Side-chain requirements for a minibinder against a Reinekea 3D domain-containing protein

The target is a 3D domain-containing protein from Reinekea, or possibly one domain of it: MNIRLINIIAFMLVATQSCASNAQLNSACSTNWKITGYYTPVESEYNGKNATITVTGIGTLSFNQSFLKDVKMEGWGKTRHDWYLGYYGQRWHKSNKPLNALGQALVIGTAATDHKYIGSGQQFYVNSSAELLQKQVFKAGDVGQKIRKKHVDIYTGEGSLAKIQTWELTGEGTICLI

The starting design is a 77-residue minibinder: RRRFPFLSEEKFEYIALGAGSRNAQGFFDDDDDFDDVEDFLLLILDLLLADLGLVDDYDFDKEDLLEEFRRYRRQHQ

Structure prediction before any mutation:
Amino acid sequence: MNIRLINIIAFMLVATQSCASNAQLNSACSTNWKITGYYTPVESEYNGKNATITVTGIGTLSFNQSFLKDVKMEGWGKTRHDWYLGYYGQRWHKSNKPLNALGQALVIGTAATDHKYIGSGQQFYVNSSAELLQKQVFKAGDVGQKIRKKHVDIYTGEGSLAKIQTWELTGEGTICLI
Amino acid sequence: RRRFPFLSEEKFEYIALGAGSRNAQGFFDDDDDFDDVEDFLLLILDLLLADLGLVDDYDFDKEDLLEEFRRYRRQHQ
Repeated sequence: MNIRLINIIAFMLVATQSCASNAQLNSACSTNWKITGYYTPVESEYNGKNATITVTGIGTLSFNQSFLKDVKMEGWGKTRHDWYLGYYGQRWHKSNKPLNALGQALVIGTAATDHKYIGSGQQFYVNSSAELLQKQVFKAGDVGQKIRKKHVDIYTGEGSLAKIQTWELTGEGTICLI
Repeated sequence: RRRFPFLSEEKFEYIALGAGSRNAQGFFDDDDDFDDVEDFLLLILDLLLADLGLVDDYDFDKEDLLEEFRRYRRQHQ
């Protein structure tokens, strides 16, 4: 009778885990954040009727009517002249860049936050199912009137792709401070 | 009256009128309540102080700056 010795090689491979994920040990993370996005409209992507407005320091100019509406909603928009149009103080204004709440240039990596939850200038990353947020570091460099508590608003850049990205990143996630 | 040397006139006006700060949700802004405007000015002020590195060691009254922003808005809206 041939008995095959089943060598239970108990290699008890003790799973040694060098699980020192420095990011996890050095980050403060919290769950149940609302994630939204904002962007800069680009007029060259619009079609339809024009309207005439007066731009402070320049005079009367014509722009796409739907673009003007979106500028009022988003704050700044890139015009057909390659400079940026903004609306504040009930007047239209020109800038060479889209601007944050302090009048500084808005750049990819900017987020609007509530300072009681993510301090101004704080860097962080977002864990969520939205792939475009992965491997991106954000900075709390803006504020928004409706951005309160566990809510971050991510600047996605300029144009219709950036607009679509605001929809794609919208959802819930975990914020980890760096 | 109070002068805030860290703030140019153009930047002061921009902040006071609430420019450049928006919610991509396109909230409307009706004639609603000053409390929302007050809270927003406080958020901008806190961002400003952090950007300048003045969070805990500034020698001006935060409430005085807030009142200057309020006064400017009343005069220019």

The site consists largely of target loops. From the binder's first helix, Y14 lies among target W76, Y88 and L99 to G103, hydrogen bonding to W76 and the backbone of N100. Binder K11, I15, L47, L48 and D51 surround target L102. The binder's third helix also covers the target's G141 to Q145 stretch and reaches H115, S120 and R148. All structures and binding changes described here are computed, not measured.

The first variant, D29→T + L43→S + I44→T, is predicted to be tolerated. The small S43 keeps contact with target V143 but gives up R148 and a backbone hydrogen bond to H115, while T29 and T44 only graze the target. A large hydrophobic residue thus seems dispensable at 43. The starting design remains the running best.

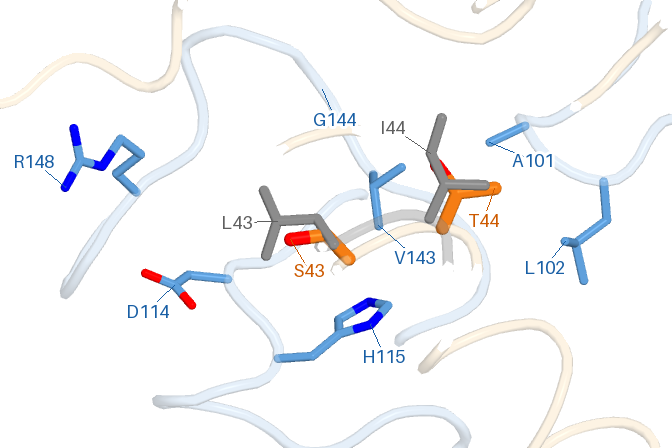
L43→S and I44→T near target H115, V143 and R148, with old side chains gray, new ones orange and target residues blue. Dashes in these pictures mark polar contacts in a single prediction; only those that persist from model to model count as bonds in the text.

Y14→F + A19→L + L47→F is predicted to diminish binding sharply. No reliable pose emerges, so only the old contacts can be read. Phenylalanine lacks the hydroxyl that Y14 can use for hydrogen bonding, while larger residues at 19 and 47 might crowd target Y88 and the space between L102 and V143. Any of these could be responsible.

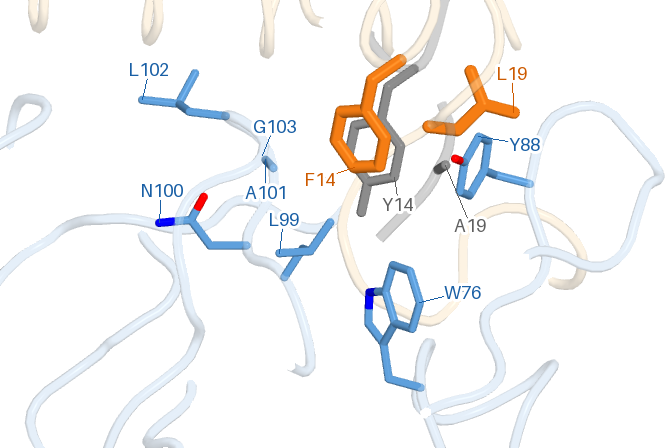
Y14→F and A19→L with target W76, Y88 and L99 to G103.

With I15→V + R22→L + D29→W, predicted affinity decreases, and the placement of the binder is uncertain. Valine offers less surface to target L102, and leucine removes a positive charge beside target E74. D29 had no persistent contact to lose, although tryptophan adds considerable bulk there.

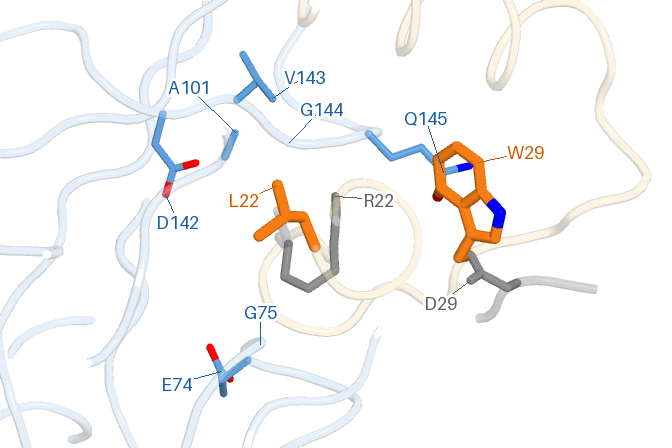
R22→L and D29→W with target E74, G75 and D142 to Q145.

The single mutation D36→P is disfavored by the calculation. D36 only skirts target Q145, K146 and R148, and proline does little more. Elsewhere, binder A19 loses target Y88, and I44 replaces L47 against V143. Proline may disturb the third helix, and it removes an acid from a basic neighborhood.

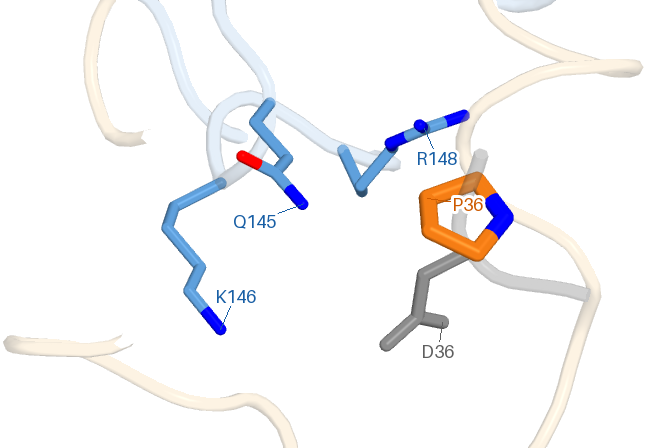
D36→P beside target Q145, K146 and R148.

L17→W + S21→T + F40→V is predicted to be damaging. W17 meets the same target residues as leucine, Y88 and G89, and T21 gains V143. However, F40 spanned target V143, G144 and Q145, whereas valine reaches only Q145. Losing a flat ring over this glycine-containing loop is a plausible cause, though it is not tested alone.

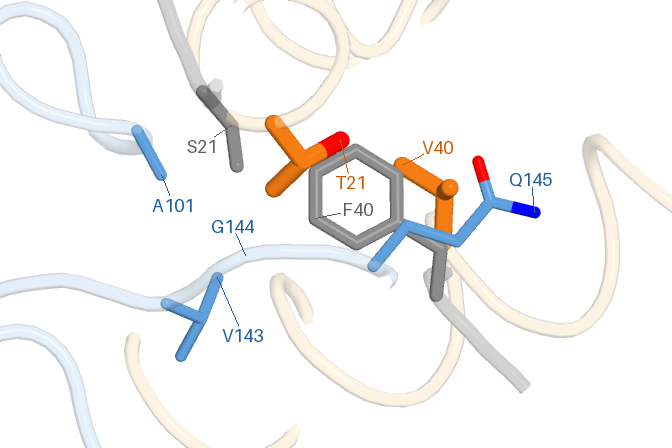
F40→V and S21→T with target A101 and V143 to Q145.

Y58→P leaves predicted affinity essentially unchanged. Neither residue at this binder loop position makes lasting contact with the target, and the mutation is not kept.

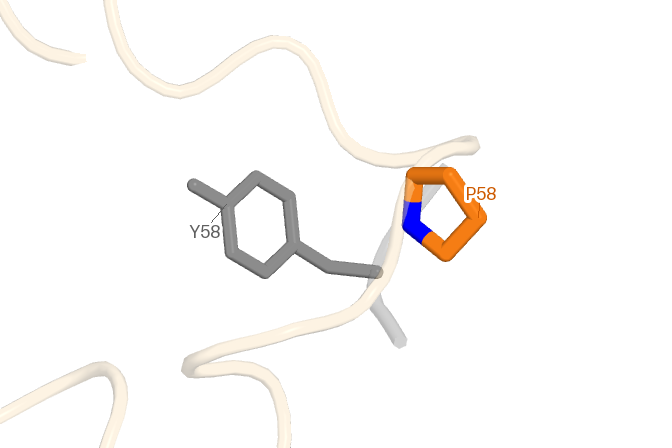
Y58→P, with the old binder laid onto the new pose and no target residue near enough to draw.

D46→Y is predicted to boost binding and becomes the running best. Both residues rest against target H115, but an aromatic ring presumably offers the histidine a broader surface and costs less to shield from water than a carboxylate. The binder's loop also adjusts: S21 takes over contact with target Y88 from A19, and R22 leaves E74.

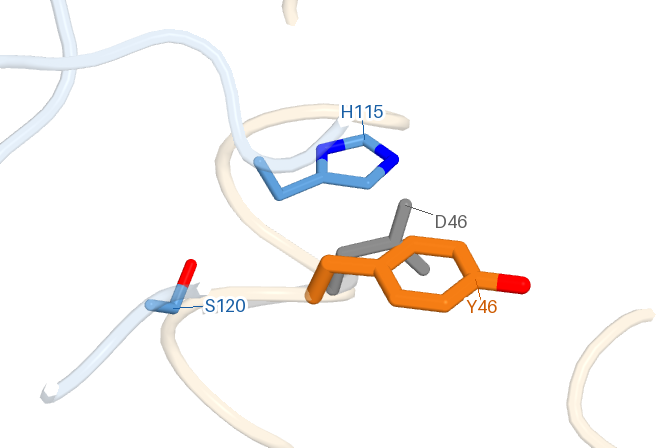
D46→Y with target H115 and S120.

The calculation strongly disfavors K11→S + A19→M + F27→L and finds no dependable pose. Serine is probably too short to replace K11 against target L102, while A19 and F27 had little contact in the running best. This is the second enlargement of position 19 to accompany a large predicted loss, which suggests limited room there.

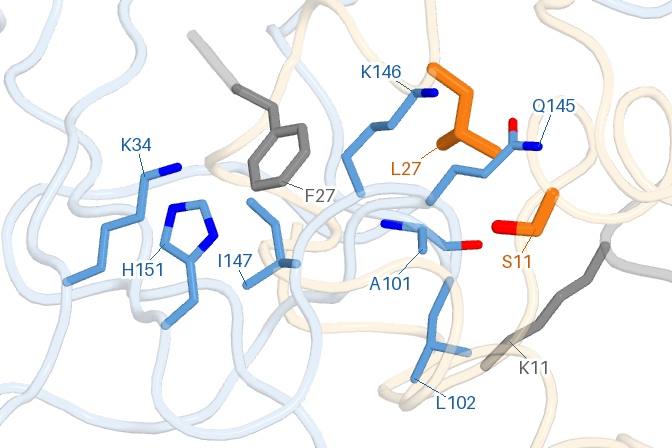
F27→L and K11→S laid onto the earlier design's pose, with target K34, L102 and Q145 to I147.

S21→A + D39→E + L43→N is predicted to be advantageous and is carried forward. D39 had only brushed target R148; the longer E39 lies against it and forms a salt bridge with K116, despite approaching the like-charged D114. N43 gives up R148 but retains D114 and V143, and hydrogen bonds to both the side chain and backbone of H115. A21 exchanges target Y87 and Y88 for G144 and Q145. The pose shifts, bringing binder A19, R22 and F28 against target Y88, Y38 and Q145, respectively. The new polar pairings are an attractive explanation, but the three contributions cannot be separated.

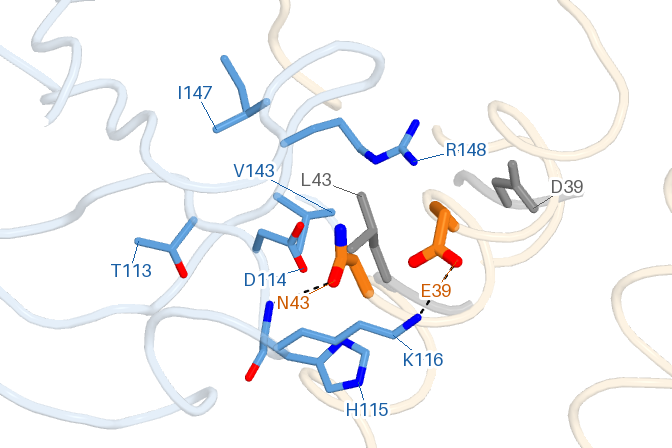
L43→N and D39→E with target T113 to K116, V143 and R148.

With A19→G + R22→K + F28→I, predicted affinity increases, and this variant becomes the running best. The mutated residues actually lose contacts. G19 retains only a glancing touch on target Y88, K22 keeps Y38 but drops its hydrogen bonds to the backbones of E74 and Q145, and I28 releases Q145. Meanwhile, binder L17 settles against target G89, and N23 forms a backbone hydrogen bond with M73. Glycine may let the loop adopt a better-fitting shape, although the contacts do not establish this.

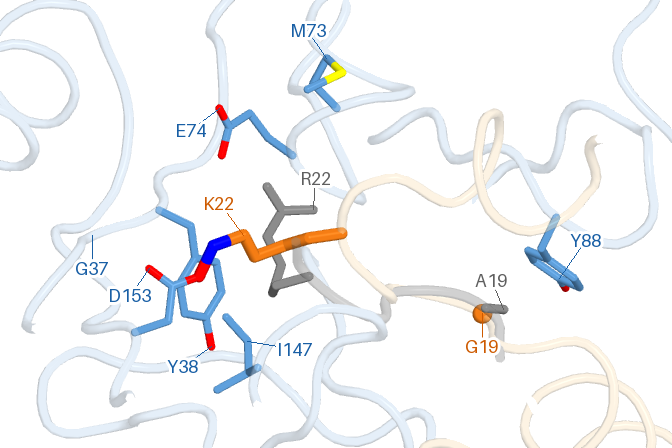
R22→K and A19→G with target Y38, M73, E74 and Y88.

A24→G + F27→Q + A50→Y is predicted to be tolerated, and the running best stands. G24 loses a backbone hydrogen bond to target K72, and Q27 largely withdraws from the interface, leaving Q145. Y50 extends beyond target S120 to G121 and K139. These changes may offset each other, or each may matter little.

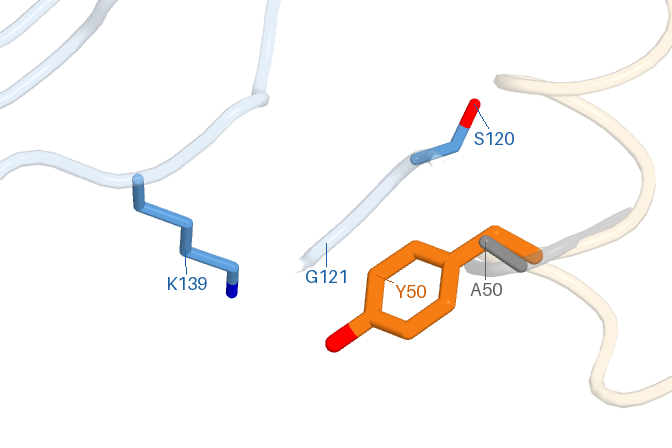
A50→Y with target S120, G121 and K139.

D36→L + L42→S + Y46→S is predicted to diminish binding. In the running best, D36 forms a salt bridge with target R148, which leucine can touch but cannot pair with. S46 still meets H115 and adds a hydrogen bond to S120, but lacks the ring. Position 42 is peripheral either way. The N23–M73 backbone bond and the contact of E39 with R148 also disappear.

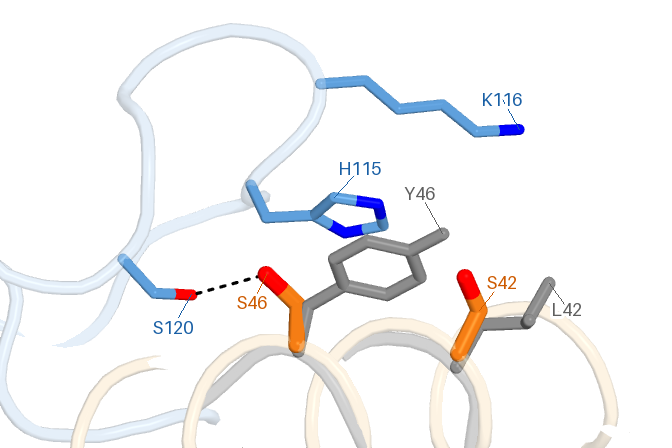
Y46→S and L42→S with target H115, K116 and S120.

D36→E + Y46→D + A50→Y is disfavored by the calculation. The longer acid at 36 moves its salt bridge from target R148 to K146, and D46, like serine, touches H115 and hydrogen bonds to S120. Y50 again reaches G121 and was part of a tolerated variant, so suspicion falls on the other two mutations, particularly the reversal of D46→Y.

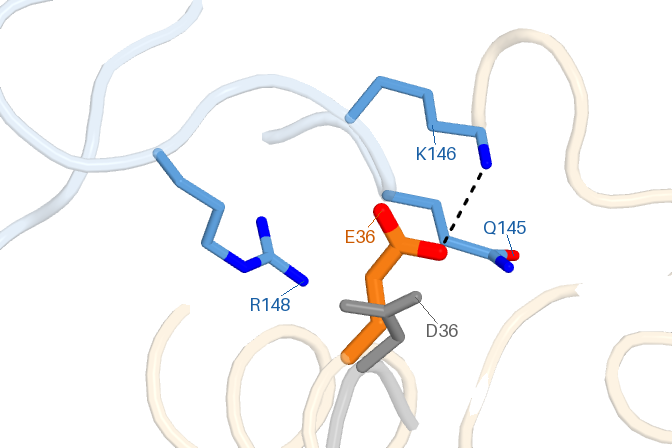
D36→E with target Q145, K146 and R148.

For G18→Q + F27→Y + F40→N, predicted affinity decreases steeply, and the binder cannot be placed with confidence. Asparagine would cover target V143 to Q145 less fully than phenylalanine, echoing the valine variant. Glutamine could also crowd target Y88 or restrict the binder's loop, and the effect of Y27 near Q145 is unknown.

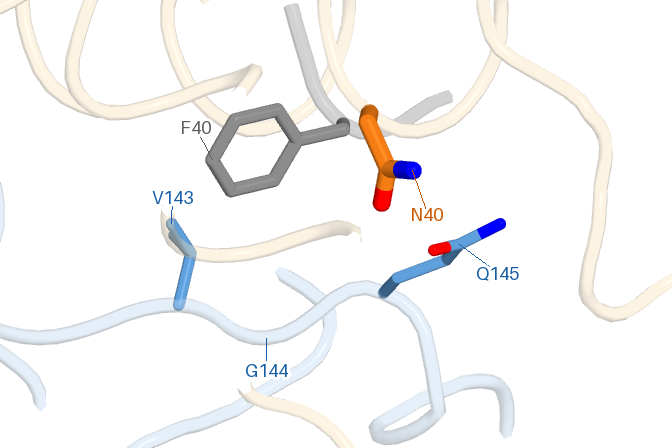
F40→N with target V143, G144 and Q145.

L17→H + D36→E + A50→L is predicted to be severely damaging, with no trustworthy pose. Histidine puts a polar ring where leucine met target G89, glutamate may again disrupt the pairing with R148, and leucine adds bulk beside S120. Since tyrosine fitted at 50, size there is an unlikely explanation by itself.

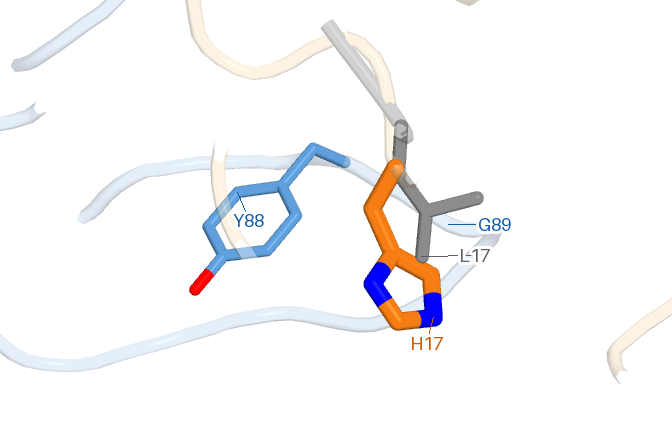
L17→H laid onto the earlier design's pose, with target Y88 and G89.

The best design overall carries A19→G + S21→A + R22→K + F28→I + D39→E + L43→N + D46→Y. It has a confidently modelled interface and is predicted to bind far better than the start: RRRFPFLSEEKFEYIALGGGAKNAQGFIDDDDDFDDVEEFLLNILYLLLADLGLVDDYDFDKEDLLEEFRRYRRQHQ

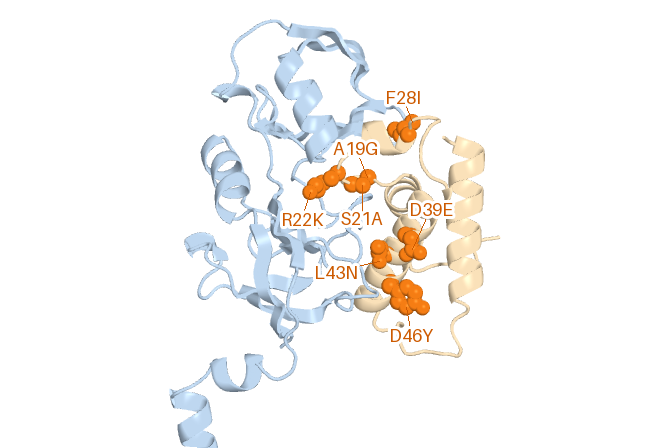
The final complex, with the target pale blue, the binder pale orange and side chains that differ from the start as orange spheres.

The predictions favor a binder that retains Y14 beside target W76 and N100, aliphatic residues at 15, 47 and 48 around target L102, leucine at 17 against G89, and F40 across V143 to Q145. Along the target's charged edge, they favor aspartate at 36 for R148, glutamate at 39 for K116 and asparagine at 43 for H115. Tyrosine at 46, also against H115, is the only gain traced to a single mutation, and the small polar alternatives fare worse in the calculation despite hydrogen bonding to S120.

The changes to avoid appear to be bulk at 19, rings at 17, smaller residues at 40 and replacement of D36, although only proline at 36 is disfavored in isolation. Positions 50 and 58 seem more forgiving, but the extra contact made by tyrosine at 50 brings no evident predicted gain.